Interviewer: The target is ferredoxin. Where is the site?

Designer: On a helical surface and an adjoining loop. Every structure and outcome here is computed, not measured.

Interviewer: The target sequence is MNQQYQDCLEACKKCLEACNHCFDACLSEEDVKMMADCIRSDRECADACAFAITAMQSNSPHVREICGLCAEICEACADECAKHDHDHCQHCAEACRKCAEECRKMAV

Our starting nanobody, numbered sequentially along its chain, is QVQLVESGGGLVQAGGSLRLSCAASGFTGIPDVMAWYRQAPGKEREWVAAISSYSGTTKYADSVKGRFTISRDNAKNTVYLQMNSLKPEDTAVYYCYVLYYGEYWGQGTQVTVSA

Predicted structure:
Amino acid sequence: MNQQYQDCLEACKKCLEACNHCFDACLSEEDVKMMADCIRSDRECADACAFAITAMQSNSPHVREICGLCAEICEACADECAKHDHDHCQHCAEACRKCAEECRKMAV
Amino acid sequence: QVQLVESGGGLVQAGGSLRLSCAASGFTGIPDVMAWYRQAPGKEREWVAAISSYSGTTKYADSVKGRFTISRDNAKNTVYLQMNSLKPEDTAVYYCYVLYYGEYWGQGTQVTVSA
Repeated sequence: MNQQYQDCLEACKKCLEACNHCFDACLSEEDVKMMADCIRSDRECADACAFAITAMQSNSPHVREICGLCAEICEACADECAKHDHDHCQHCAEACRKCAEECRKMAV
Repeated sequence: QVQLVESGGGLVQAGGSLRLSCAASGFTGIPDVMAWYRQAPGKEREWVAAISSYSGTTKYADSVKGRFTISRDNAKNTVYLQMNSLKPEDTAVYYCYVLYYGEYWGQGTQVTVSA
């Protein structure tokens, strides 16, 4: 398996973990509705990362298109999470930006 | 059309119990988060409790911890709030809240706790 797959796969796995953690951690904030956009973005990004992981691991002929979509969703999630000062949001934003970077390389 | 229908509110004496229900319909799947908020006269709407569809994790505001229990029935898309040991300061309109690709609010149900 080429190195680019391995780097992208690792970034997607870390992003999936960060998004699921951030989703759950947002429920621990006192006013969950203030985190609604972050929660939704975390869910969407986690789903996209899981799809990209499966596509890469199964050698899907559609891996370029799937990673391209994943990159778009991860960037939107990173933008949303970066708006919030909570540690879990900032960590998620960093993981999502790295994932988007690796997914864009895969989509070319 | 998405609808949230609350029920179970009413008048109760301090120390009593009530169970609120919120039936969610029109969703194409299981909501990400279901929660209860409340608004007392002259105050801002405040969060009471939330439950996650993913883990079933429940969280409570400090003011209700140990007295209120949130639960859900995923097959019916219904969330419940069991309110025990009610106090006059629990008097408020209680609102159902659902997060699923967007935010949804119920119309509210009045809970009045008399001394």

Do Ala50 to Tyr and Ser52 to Leu in the binder's CDR2, plus Glu103 to Ala in CDR3, strengthen its hold?

Designer: No, predicted binding weakens. Neither the start nor this mutant has a reliable pose, so contacts cannot say why.

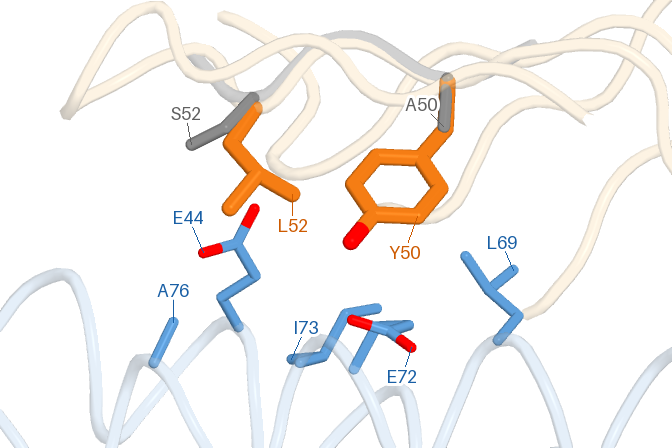
Ala50 to Tyr and Ser52 to Leu near target Glu44, Leu69 and Glu72, the old binder overlaid on the new pose, with old side chains gray, new ones orange and target residues blue. Throughout, dashed lines are the polar contacts of just the one model drawn; the discussion ignores those that don't recur across predictions.

Interviewer: Does Val33 to Thr in CDR1, with Leu99 to Phe, Tyr101 to Phe and Glu103 to Asp in CDR3, cost us anything?

Designer: Yes, some predicted binding is lost. The pose remains uncertain, and the start stays the running best.

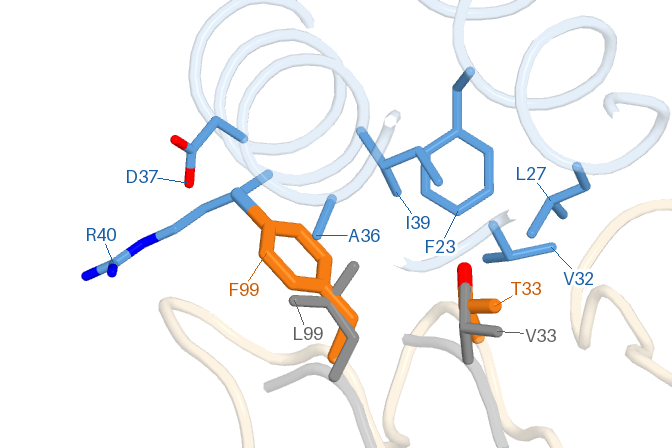
Leu99 to Phe and Val33 to Thr beside target Leu27, Val32 and Ile39.

Interviewer: How does Asp32 to Trp, in CDR1, stack up?

Designer: Far ahead in the predictions, making it the running best. A well-defined pose appears, with Trp32 against target Phe23, Leu27, Ile39, Arg40 and Arg43. Its broad ring probably covers hydrophobic surface and arginine stems that a small, charged aspartate suits poorly.

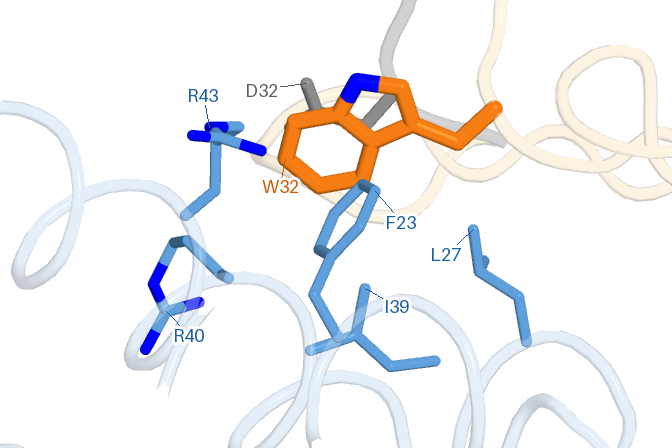
Asp32 to Trp among target Phe23, Leu27, Ile39, Arg40 and Arg43.

Interviewer: What's the effect of Val33 to Tyr, Tyr54 to Arg, Lys59 to Arg and Tyr97 to Lys?

Designer: Negative, strongly so in the predictions. The pose becomes unreliable. Binder Val33 and Tyr97 both lay against target Val32, so added bulk or charge there may be responsible, though neither is isolated.

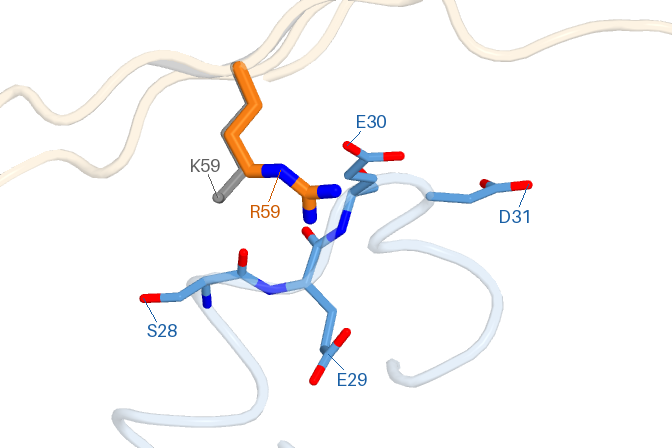
Lys59 to Arg, overlaid on the earlier pose near target Ser28 and Glu30.

Interviewer: Were the binder to carry Ser52 to Asn, Tyr97 to Trp, Leu99 to Phe and Tyr101 to Ser, how would it fare?

Designer: Likely worse than the running best. Asn52 gains a hydrogen bond to target Asp24, and the larger rings keep the old contacts. But Ser101 gives up tyrosine's packing on target Arg43 and Glu44, and binder Asp62 nears target Glu30, a possible repulsion.

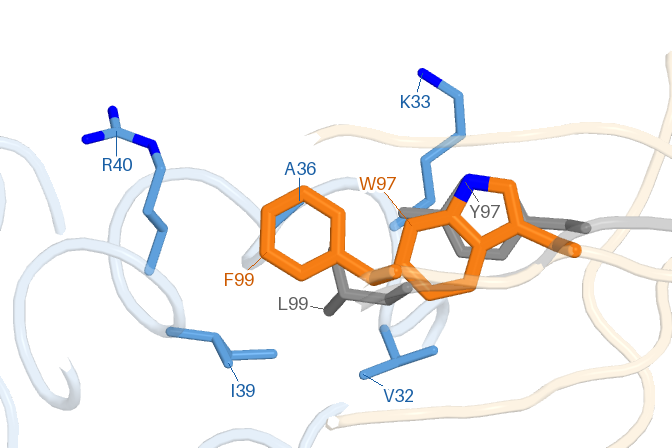
Leu99 to Phe and Tyr97 to Trp beside target Val32, Lys33 and Ala36.

Interviewer: Do Ser52 to Gly, Lys59 to Val, Tyr101 to Trp and Glu103 to Asp strengthen binding?

Designer: No, it is predicted to weaken, despite a salt bridge from Asp103 to target Arg40. Valine cannot replace Lys59's hydrogen bond to the target's Ser28 backbone, and Trp32 loses target Ile39; either might outweigh the gain.

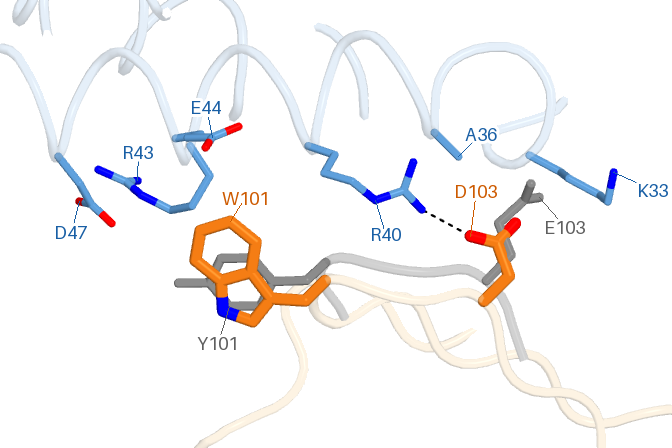
Tyr101 to Trp and Glu103 to Asp near target Arg40, Arg43 and Glu44.

Interviewer: Is there a cost to Ser52 to Gly, Leu99 to Ile and Tyr101 to Val?

Designer: Yes, predicted binding drops. Ile99 keeps leucine's contacts with target Ala36 and Ile39, while Val101 trades ring packing for a backbone hydrogen bond to target Arg40. Trp32 again loses target Ile39, and binder Asp62 approaches target Glu30, which may contribute.

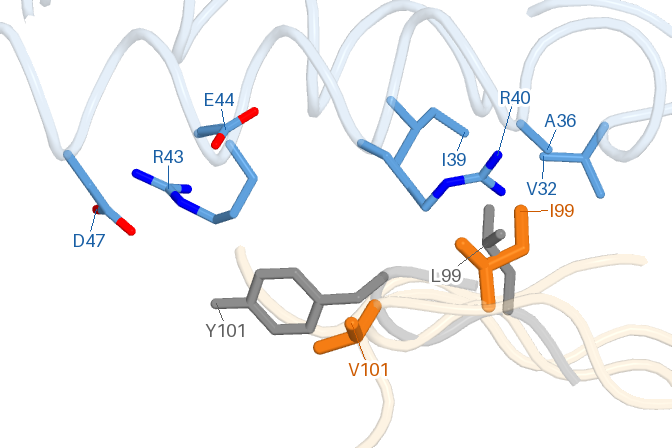
Leu99 to Ile and Tyr101 to Val near target Ala36, Ile39 and Arg40.

Interviewer: How does the mutant with Ser52 to Gly, Tyr54 to Asp and Tyr101 to Phe compare?

Designer: Behind the running best, as modelled. Tyr54 only grazed target Asp24; aspartate puts a like charge beside it, probably unfavorably. Phe101 also packs less than tyrosine did.

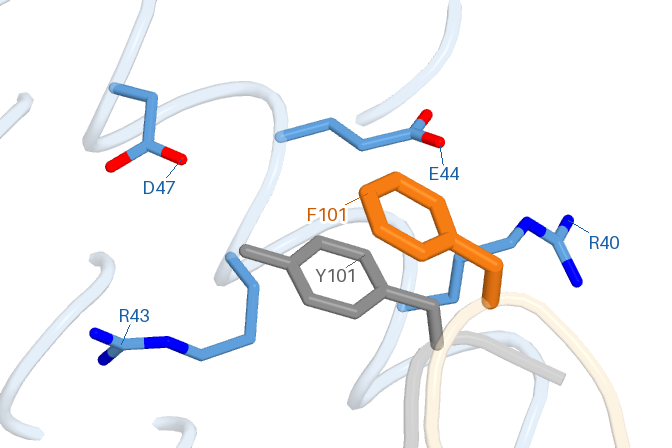
Tyr101 to Phe near target Arg40, Arg43 and Glu44.

Interviewer: What's the effect of Trp32 to Val, Tyr97 to Glu and Tyr101 to Gln?

Designer: Sharply negative by prediction, with no dependable pose. Each substitution removes an aromatic ring from the interface. Losing Trp32 is the natural suspect, since its arrival defined the pose, but the others may matter too.

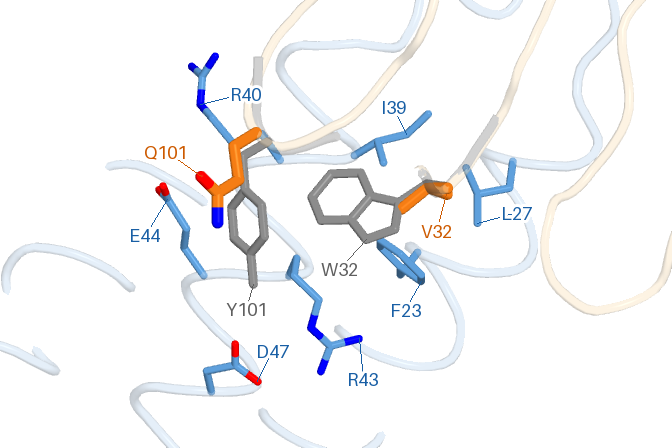
Trp32 to Val and Tyr101 to Gln, overlaid on the earlier pose near target Phe23, Arg40 and Arg43.

Interviewer: How would the binder fare with only Tyr100 to Ala, in CDR3?

Designer: Likely far worse. Tyr100 had no consistent target contact, and alanine just brushes target Arg40. Binder Tyr101 loses target Arg43 while Tyr54 picks it up, suggesting that the loops shift in this background.

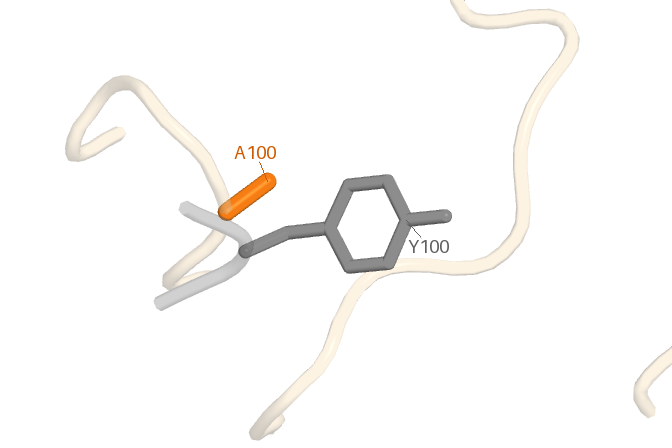
Tyr100 to Ala, with no target residue close enough to draw.

Interviewer: Do Ser52 to Pro, Tyr54 to Thr, Tyr97 to Leu and Leu99 to Ile strengthen the hold?

Designer: No, predicted binding stays roughly level, and the running best stands. Leu97 loses target Val32 while Ile99 gains it, perhaps compensating. Binder positions 52 and 54 had little contact to lose.

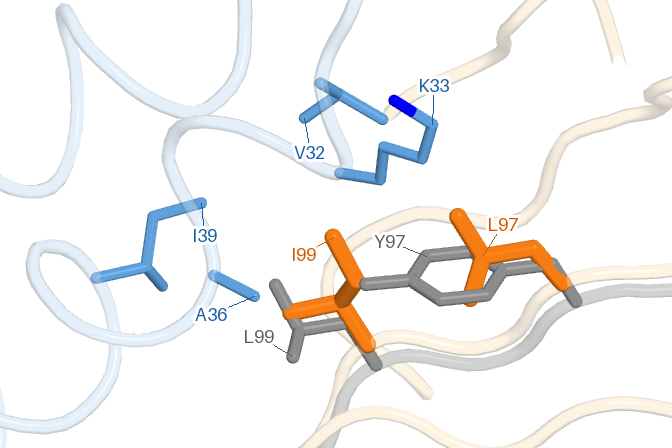
Leu99 to Ile and Tyr97 to Leu beside target Val32, Lys33 and Ala36.

Interviewer: Does Val33 to Ile cost anything?

Designer: Yes, a great deal of predicted binding. Isoleucine keeps valine's contacts with target Leu27 and Val32 and adds Ile39, so the contacts don't explain it.

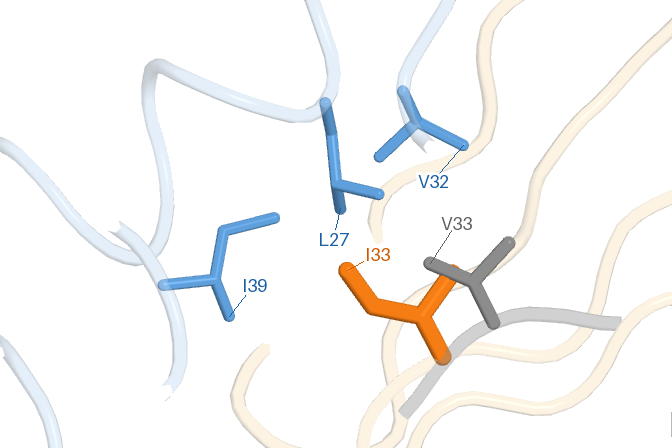
Val33 to Ile against target Leu27, Val32 and Ile39.

Interviewer: How does Glu103 to Val stack up?

Designer: Far behind in the predictions, with the pose no longer trustworthy. Glutamate rested on target Ala36, near Lys33 and Arg40, so that positively charged neighborhood may favor an acid.

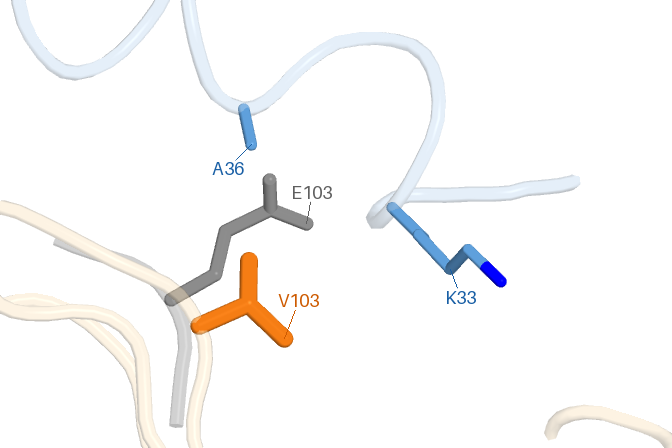
Glu103 to Val near target Lys33 and Ala36.

Interviewer: And the effect of Tyr101 to Asp?

Designer: Strongly negative, as computed, and again no pose is convincing. Tyrosine lay against target Arg43 and Glu44. Aspartate removes the ring and may be repelled by target Glu44 and Asp47.

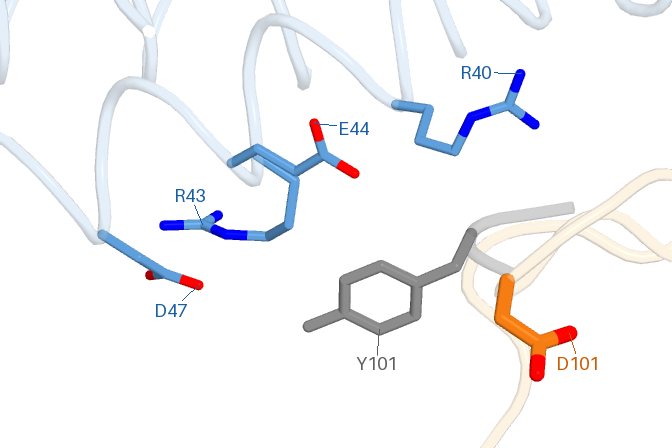
Tyr101 to Asp near target Arg43, Glu44 and Asp47.

Interviewer: Suppose the binder carried Tyr54 to Asn, Tyr101 to Leu and Glu103 to Lys?

Designer: It would likely fare far worse than the running best. The pose is unresolved. Lysine would bring positive charge near target Lys33 and Arg40, a plausible penalty, though not separable from the other substitutions.

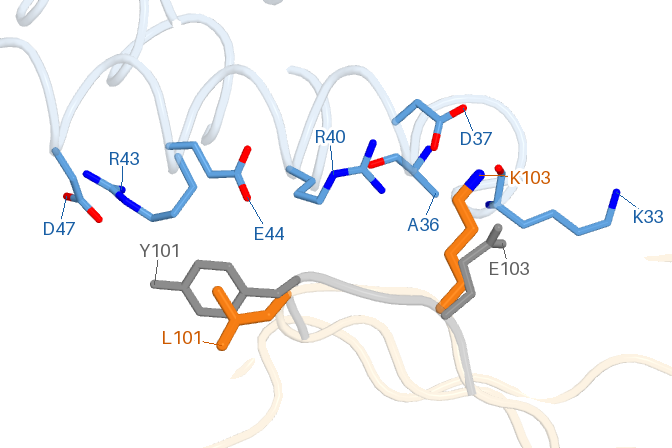
Tyr101 to Leu and Glu103 to Lys, overlaid on the earlier pose near target Lys33, Arg40 and Arg43.

Interviewer: Do Ser52 to Gly, Lys59 to Asn, Leu99 to Ile and Tyr101 to Val strengthen binding?

Designer: Yes, predicted binding improves, and all four enter the running best. The same set without Asn59 fell behind, so that substitution makes the difference here. Lysine hydrogen-bonded to the target's Ser28 backbone; asparagine reaches the backbone of Leu27, Ser28 and Glu29. Its short amide, both donor and acceptor, seems suited to this helix end. Binder Ser55 and Thr57 also bond to target Asp24.

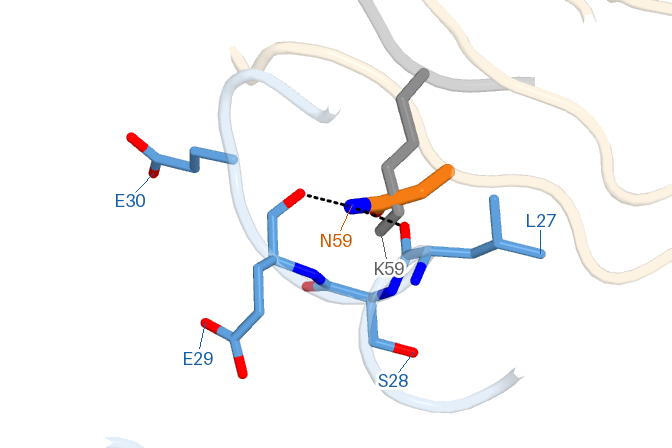
Lys59 to Asn beside target Leu27, Ser28 and Glu29.

Interviewer: Is there a cost to Ala50 to Val and Ser53 to Thr in CDR2, with Tyr100 to Ala?

Designer: No, predicted binding gains, and all three are kept. Val50 retains alanine's contact with target Val32 and adds Leu27, plausibly filling hydrophobic space. Thr53 makes no lasting contact, and Ala100 only skims target Arg40. No substitution earns sole credit, but Tyr100 to Ala, harmful alone earlier, is tolerated in this company.

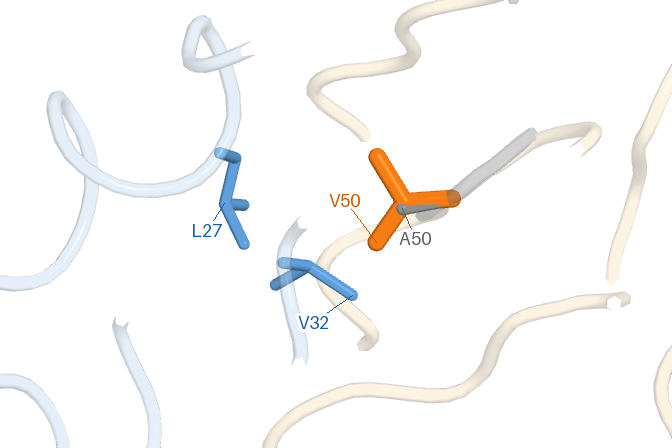
Ala50 to Val against target Leu27 and Val32.

Interviewer: Which design is best overall?

Designer: That last mutant, predicted to bind far better than the start, with a confidently modelled interface. Its sequence is QVQLVESGGGLVQAGGSLRLSCAASGFTGIPWVMAWYRQAPGKEREWVAVIGTYSGTTNYADSVKGRFTISRDNAKNTVYLQMNSLKPEDTAVYYCYVIAVGEYWGQGTQVTVSA

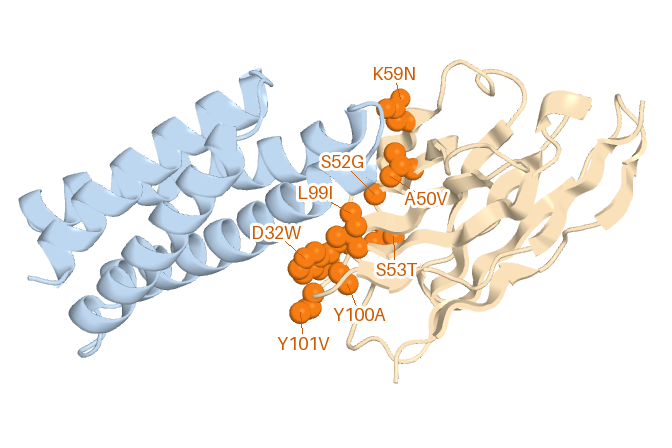
The final complex, with the target pale blue, the binder pale orange and side chains differing from the start as orange spheres.

Interviewer: What does this target want from a binder?

Designer: The predictions favor a large aromatic at binder position 32, with tryptophan covering target Phe23, Arg40 and Arg43. Compact hydrophobic residues, binder Val33, Val50 and Ile99, share the patch formed by target Leu27, Val32, Ala36 and Ile39. Binder Tyr97 and the framework's Tyr37, Trp47 and Trp105 meet the target from Glu30 to Lys33.

At the edges, they favor short polar side chains, Asn59 for the target's backbone at Leu27 and Ser28, and Ser55 and Thr57 for its Asp24. They also favor glutamate at binder position 103, which ends up salt-bridged to target Arg40 despite nearby Asp37.

They argue against enlarging binder Val33, placing an acid at 101 or putting valine at 103 and, less firmly, against an acid at 54 or a positive charge at 103.